# Designing a nanobody against an Elusimicrobiota nucleotidyltransferase

The target is a nucleotidyltransferase from unclassified Elusimicrobiota, possibly a single domain of it.

Target sequence: MDRLKIRLEESKKACKTFLDALNVKDPTTLERDGTIQRFEYTFETVWKTVQLYLTEVESLPANSPKGVFRALGESGILSASETIQALAMADDRNRTVHTYIEAVAAQIYSQLKEYSVLLSEIIRRISKKSSKV

Starting nanobody, numbered sequentially along the chain: QVQLQESGGGLVQAGGSLRLSCAASGTTLKYKRVGWYRQAPGKEREFVAAISYFGGTDYADSVKGRFTISRDNAKNTVYLQMNSLKPEDTAVYYCAVLDLLSDGLGDALYWGQGTQVTVSS

Structure prediction before any mutation:
């Protein structure tokens, strides 16, 4: 119980730093690469928090990023379209190992605003559910 | 700077309809969570409805089935369609841009000035 609350707060902090990085106008390549790194960290933090939430609140174990997002879809926390977007996000997370390639970095960066909103929404929704309101 | 401007309020008979608009300048609403709140005289401001980027909506129990929130990203505007209005819906209605990570009133980033809705019996 207290562990999930701590992980939710850590996830909120990660989401805020990621959102802040995306507010930079006309980013340099260094700023863009830093924003991609914040995406990587935020993605890892959030999916592991969702994993803990699913175990403690929903009794639904899942062992991978895609597994946790599919479980959120099956539980109705994510819509079908949101689930598809979350799975695509997981694919782009895996592709970040190739962001030394300019075209890959640019393509991933172009999606990060949507991913930042999706990650933030996931945390908001599970935080609301975990408060037993 | 960010400004939210509500419009569409007015006087309407019970059972009637109104459509409120919230137009934004200084920011795009596309990626924002946007909500409507209302405040009746002598009461605290209360949640009415919210819409997220992906189209998810939330409604207060008192308005479910009667009110519909929607968004037109091309016009940078959020709407509240209010049908089957009752005298108890009389209030000043405010739109707000909400923090993506919370649902509390204190977490609204920007508020509009409000528009009066009066429902006569």
């Amino acid at each position: 119980m207290d562990r999930l609350k701590i992980r939710l707060e850590e996830s909120k902090k990660a989401c805020k730093t990621f959102l802040d990085a995306l507010n930079v106008k006309d980013p340099t390549t260094l700023e863009r690469d830093g924003t991609i790194q914040r995406f990587e960290y935020t993605f890892e933090t959030v999916w592991k928090t969702v994993q803990l939430y699913l175990t403690e609140v929903e009794s639904l174990p899942a062992n991978s990023p895609k597994g946790v997002f599919r479980a959120l879809g099956e539980s109705g926390i994510l819509s079908a379209s949101e689930t598809i977007q979350a799975l695509a996000m997981a694919d782009d997370r895996n592709r970040t190992v190739h962001t030394y390639i300019e075209a890959v970095a640019a393509q991933i960066y172009s999606q990060l605003k949507e991913y930042s909103v999706l990650l933030s929404e996931i945390i908001r929704r599970i935080s609301k559910k975990s408060s037993k309101v | 700077q960010v400004q939210l401007q509500e419009s569409g309020g007015g006087l309407v008979q019970a059972g009637g309809s109104l459509r409120l608009s919230c137009a934004a300048s200084g920011t795009t609403l596309k990626y924002k969570r946007v909500g409507w709140y209302r405040q009746a005289p002598g009461k605290e401001r209360e949640f009415v409805a919210a819409i997220s980027y992906f189209g998810g909506t939330d409604y207060a129990d008192s308005v479910k089935g009667r009110f519909t929130i929607s968004r037109d990203n091309a016009k940078n505007t959020v709407y509240l369609q209010m049908n089957s209005l009752k005298p108890e819906d009389t209030a000043v209605y405010y739109c707000a841009v909400l923090d993506l990570l919370s649902d509390g009133l204190g977490d609204a980033l920007y508020w509009g000035q409000g528009t009066q809705v009066t429902v006569s019996s």

All structures and outcomes here come from computation, not experiment.

## CDR2 and its neighbors

The first variant is S52N+F54V. In CDR2, S52 only grazes target E121 and R125, while F54 lies against target E82, Q85, V117 and L118. Predicted affinity is much lower than for the starting design, and no reliable binding arrangement emerges. Valine may be too short to cover the hydrophobic V117 and L118, though S52N could also contribute.

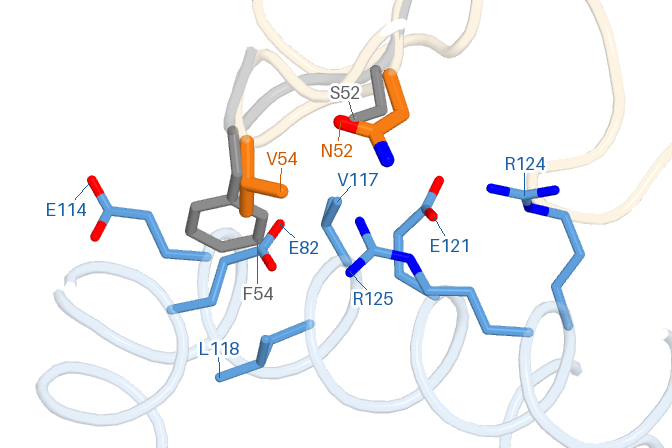
F54V and S52N on the earlier pose near target E82, V117, L118 and E121, with old side chains gray, new ones orange and target residues blue. Throughout, dashed lines are the polar contacts of just the one model drawn; only those that persist from model to model count as bonds in the text.

Next comes K30R+K32Q+Y53R. In CDR1, K30 has no steady partner and K32 sits near the like-charged target K113. Y53 hydrogen-bonds to target E114 and rests on both E114 and V117. This variant has far lower predicted affinity and no dependable pose. Arginine could pair with E114, but probably replaces the ring's packing poorly.

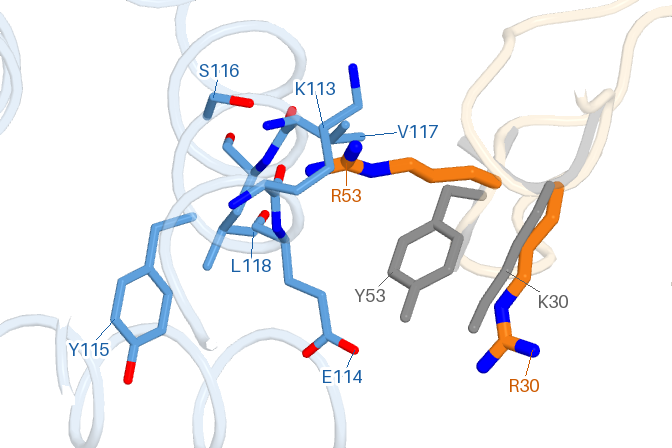
Y53R and K30R on the earlier pose, near target K113, E114 and V117.

Y31D+S52T+L101W alters every CDR. Y31 leans on target K113 and V117, S52 brushes target E121 and R125, and L101 nestles among target K12, C15, K16, S120 and I123. Predicted affinity falls sharply, leaving the pose uncertain. Tryptophan may overfill leucine's space, and aspartate offers V117 little nonpolar surface.

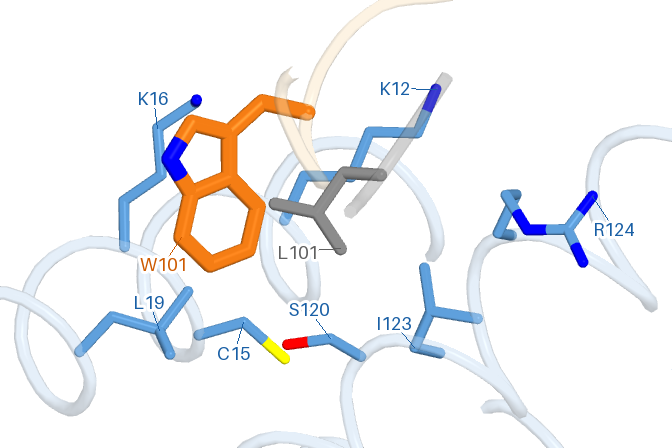
L101W on the earlier pose, among target K12, C15, K16, S120 and I123.

F54S+D103W replaces the ring over target V117 and L118, along with the CDR3 aspartate that lies against target R124 and forms a salt bridge with it. The result is much lower predicted affinity, without a trustworthy pose. Serine cannot match the ring's coverage and tryptophan has no negative charge, so either loss could be responsible.

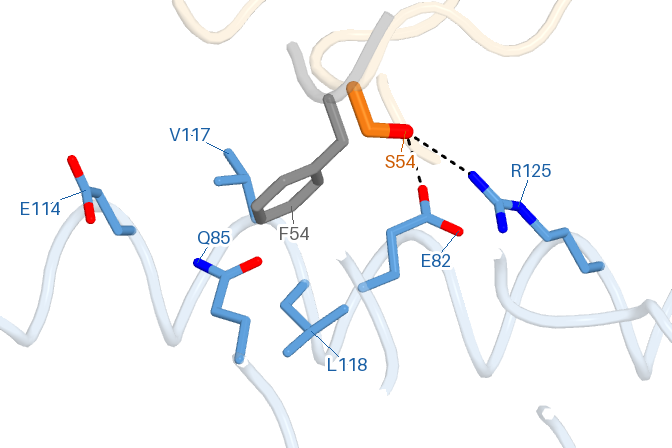
F54S beside target E82, Q85, V117 and L118.

## The rim and the central contacts

In G56Y+S102R+L109E, neither G56 nor L109 has a steady target contact, and S102 just reaches target R124. Predicted affinity is higher, and this variant becomes the current lead. Y56 settles against target R125, and R102 forms a salt bridge with target E9, despite the nearby positive K12. E109 finds no partner, and L100 loses contact with target S120. The new charge pair plausibly helps, but no substitution is tested alone.

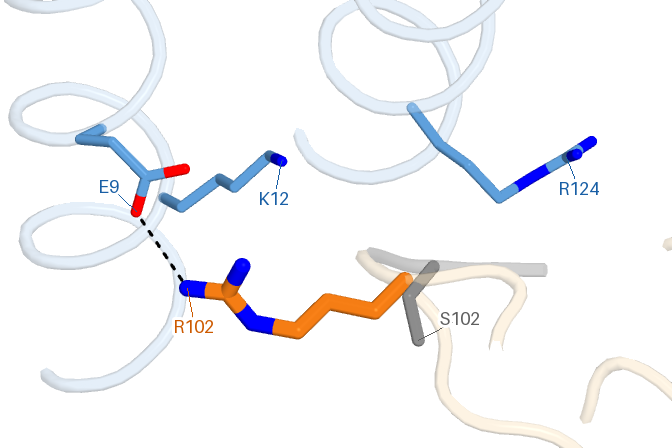
S102R with target E9, K12 and R124.

Y31D+S52R removes the tyrosine resting on target K113 and V117 and enlarges S52, which now sits against target E121. Against the current lead, predicted affinity is far lower and the binding arrangement is unresolved. Both new charges might seem to suit their neighbors, K113 and E121, but lost packing or crowding may outweigh that attraction.

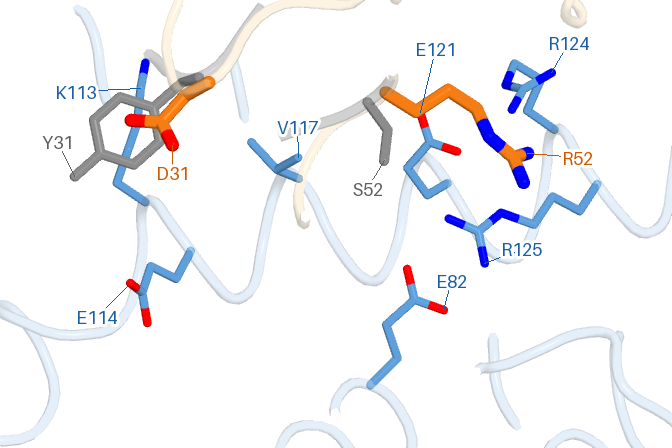
S52R and Y31D on the earlier pose, near target K113, V117 and E121.

Y53L+D58N+L100F changes the tyrosine on target E114 and V117, an aspartate now salt-bridged to target R124 and K128, and a leucine touching target L19 and V117. Predicted affinity drops steeply, and no pose is convincing. Leucine cannot make tyrosine's hydrogen bond, asparagine lacks the charge, and phenylalanine may fit L100's space badly.

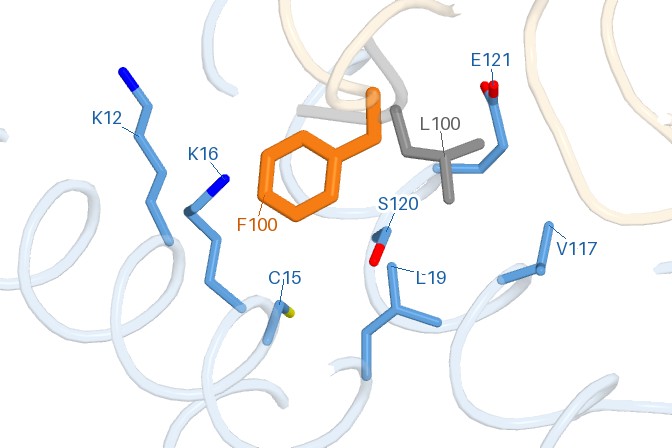
L100F near target L19, V117 and S120.

L29F+Y56G changes a CDR1 leucine with no steady contact and removes the ring lying on target R125. Predicted affinity comes out higher, making this the current lead. Neither F29 nor G56 touches the target consistently, although Y31 gains contact with target E114. Y56 thus appears dispensable. F29 might influence the shape of CDR1, but the contacts do not clearly explain the gain.

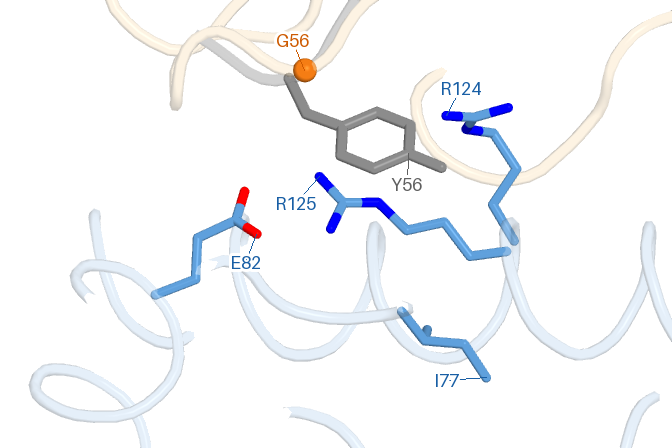
Y56G near target E82, R124 and R125.

R33P+L100E replaces an arginine that lies against target R124 despite their like charges, and the leucine on target L19 and V117. Predicted affinity is much lower, with no reliable pose. Glutamate is probably costly on a hydrophobic patch, while proline removes arginine's reach and could distort the backbone.

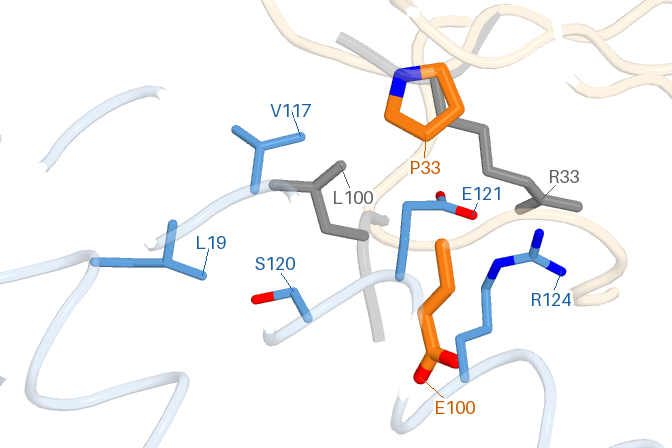
L100E and R33P on the earlier pose, near target L19, V117 and R124.

F54V+R102Q+D103T shrinks the ring touching target E82, V117 and L118 and neutralizes the partners of target E9 and R124. A large fall in predicted affinity follows, and the nanobody cannot be placed with confidence. Hydrophobic coverage and charge pairing are probably both weakened.

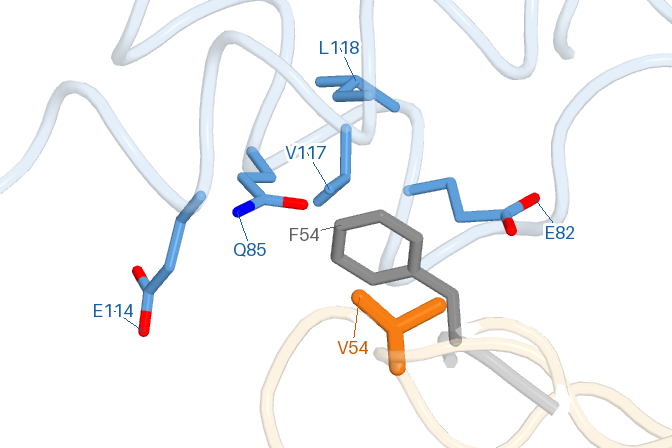
F54V beside target E82, V117 and L118.

## Around target E82 and the CDR3 site

G56S+L105P changes a CDR2 glycine and a CDR3 leucine, neither in steady contact with the target. The variant has higher predicted affinity and takes over as the current lead. S56 hydrogen-bonds to target E82, whose carboxylate suits a small hydroxyl donor. P105 makes no lasting contact but might stiffen CDR3, so the credit cannot be assigned to either.

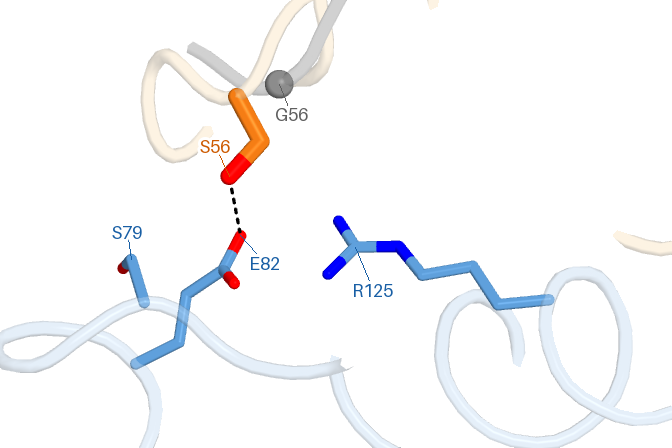
G56S with target S79, E82 and R125.

In F54I+L100T+R102Y, the outgoing F54 covers target E82, E114, V117 and L118, L100 touches target L19 and V117, and R102 pairs with target E9. Predicted affinity is far lower, and the pose is in doubt. Isoleucine keeps position 54 hydrophobic but may lack the ring's breadth. Threonine offers less nonpolar surface than leucine, and tyrosine cannot form the salt bridge.

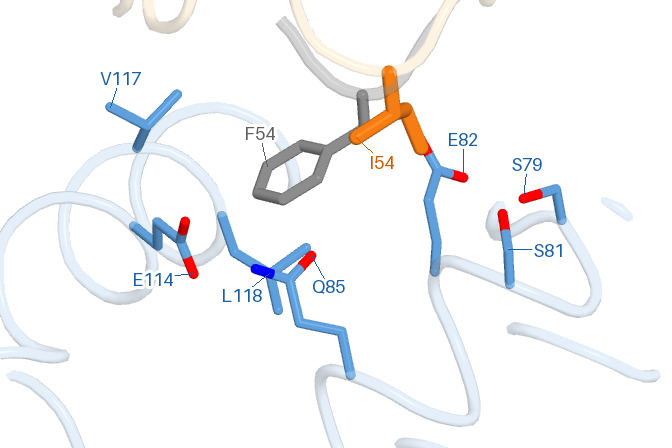
F54I near target E82, E114, V117 and L118.

S56P+L101F replaces the hydrogen-bond donor to target E82 and the leucine among target K12, C15, K16, S120 and I123. Predicted affinity is much lower. P56 only skims target E82 and R125. F101 keeps leucine's neighbors and adds target R124, and D103 gains a salt bridge to target K128. However, L100 leaves target L19 and V117, and R102 loses target E9. The larger ring may displace CDR3, gaining contacts at the expense of more useful ones.

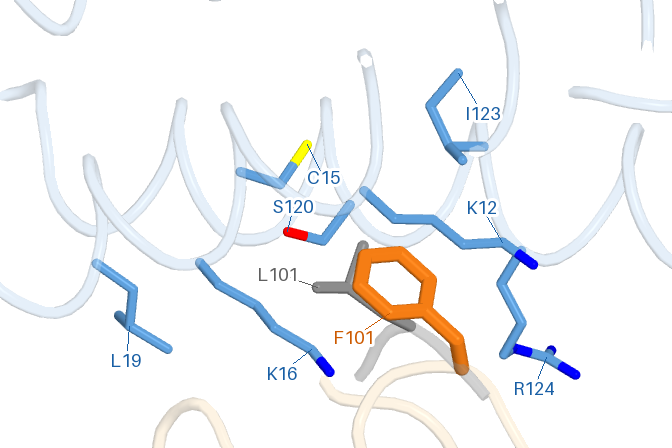
L101F among target K12, C15, K16, I123 and R124.

D58N+L101S neutralizes a partner of target R124 and shortens that same leucine. Here predicted affinity is far lower, with no settled pose. Serine probably leaves the space by target C15 and I123 underfilled. Together with the larger replacements, this suggests that leucine's size suits the site, although position 101 never changes alone.

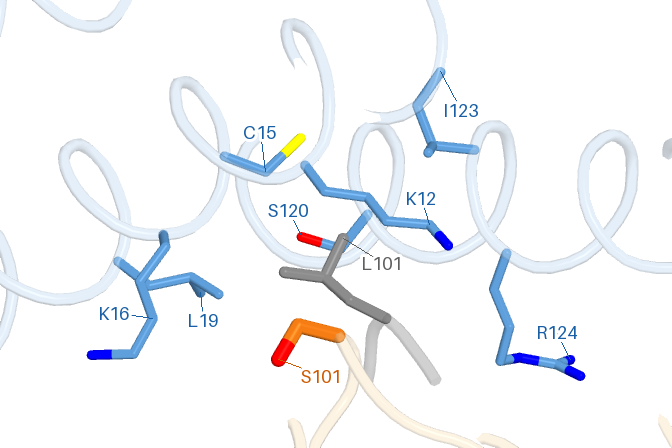
L101S on the earlier pose, among target K12, C15, K16 and I123.

## The partners of target R124

S56F+D103Y puts rings in place of the serine bonded to target E82 and the aspartate paired with target R124. Predicted affinity declines sharply, and no dependable arrangement is found. Since tyrosine was accommodated at position 56 earlier, bulk there is a less persuasive explanation than the lost polar interactions.

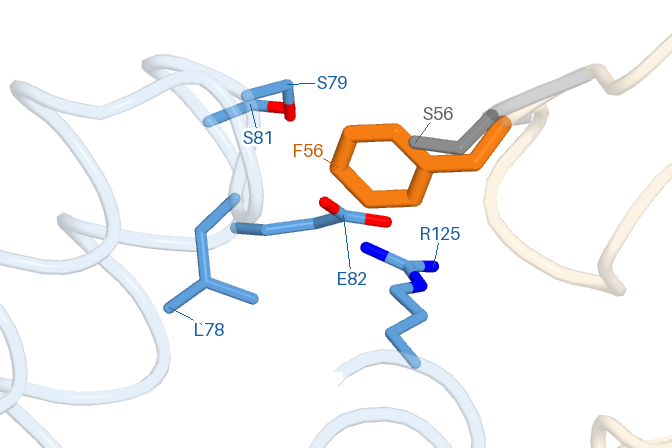
S56F near target S79, E82 and R125.

R33L+D103I makes two neighbors of target R124 hydrophobic: the like-charged R33 and the salt-bridging D103. The variant shows much lower predicted affinity and an uncertain pose. Any relief from repulsion apparently fails to make up for the lost salt bridge or altered packing.

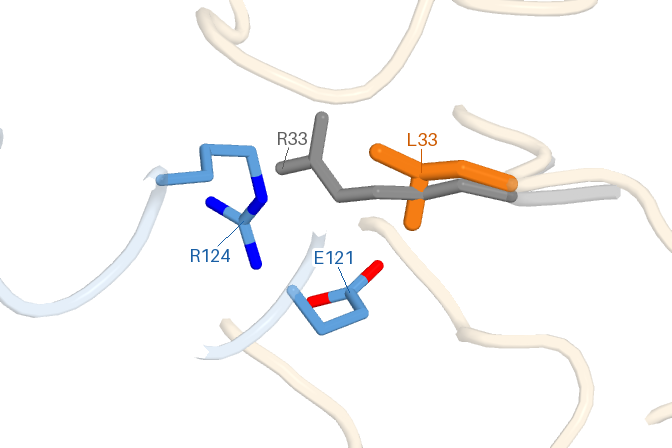
R33L on the earlier pose, beside target E121 and R124.

## What the target wants from a binder

The best design is the lead reached with G56S+L105P, and it carries L29F+G56S+S102R+L105P+L109E relative to the start. Its predicted affinity is much higher than the starting design's, and its interface is modelled with confidence.

Final sequence: QVQLQESGGGLVQAGGSLRLSCAASGTTFKYKRVGWYRQAPGKEREFVAAISYFGSTDYADSVKGRFTISRDNAKNTVYLQMNSLKPEDTAVYYCAVLDLLRDGPGDAEYWGQGTQVTVSS

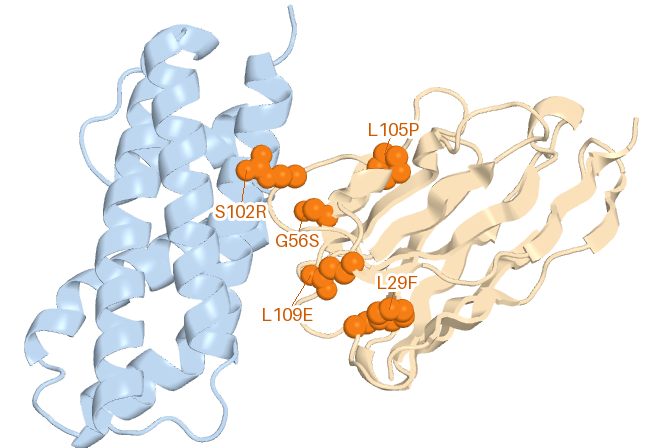
The final complex, with the target pale blue, the binder pale orange and side chains that differ from the start as orange spheres.

The predictions favor aromatic side chains at binder positions 31, 53 and 54, covering the helical surface around target E114, V117 and L118. They favor leucine at 100, against target L19 and V117, and at 101, beside target C15 and I123. Around this core, the preferred design places aspartates at 58 and 103 for target R124, arginine at 102 for target E9, and serine at 56 for target E82. It also retains S52 and R33, despite the latter's like-charged neighbor.

Because substitutions always come in groups, these preferences are inferences. The predictions argue against replacing the core rings, resizing the leucines, putting charge on the hydrophobic patch or neutralizing the aspartates. The gains come from changing positions with little or no target contact in the starting design, while keeping the core side chains.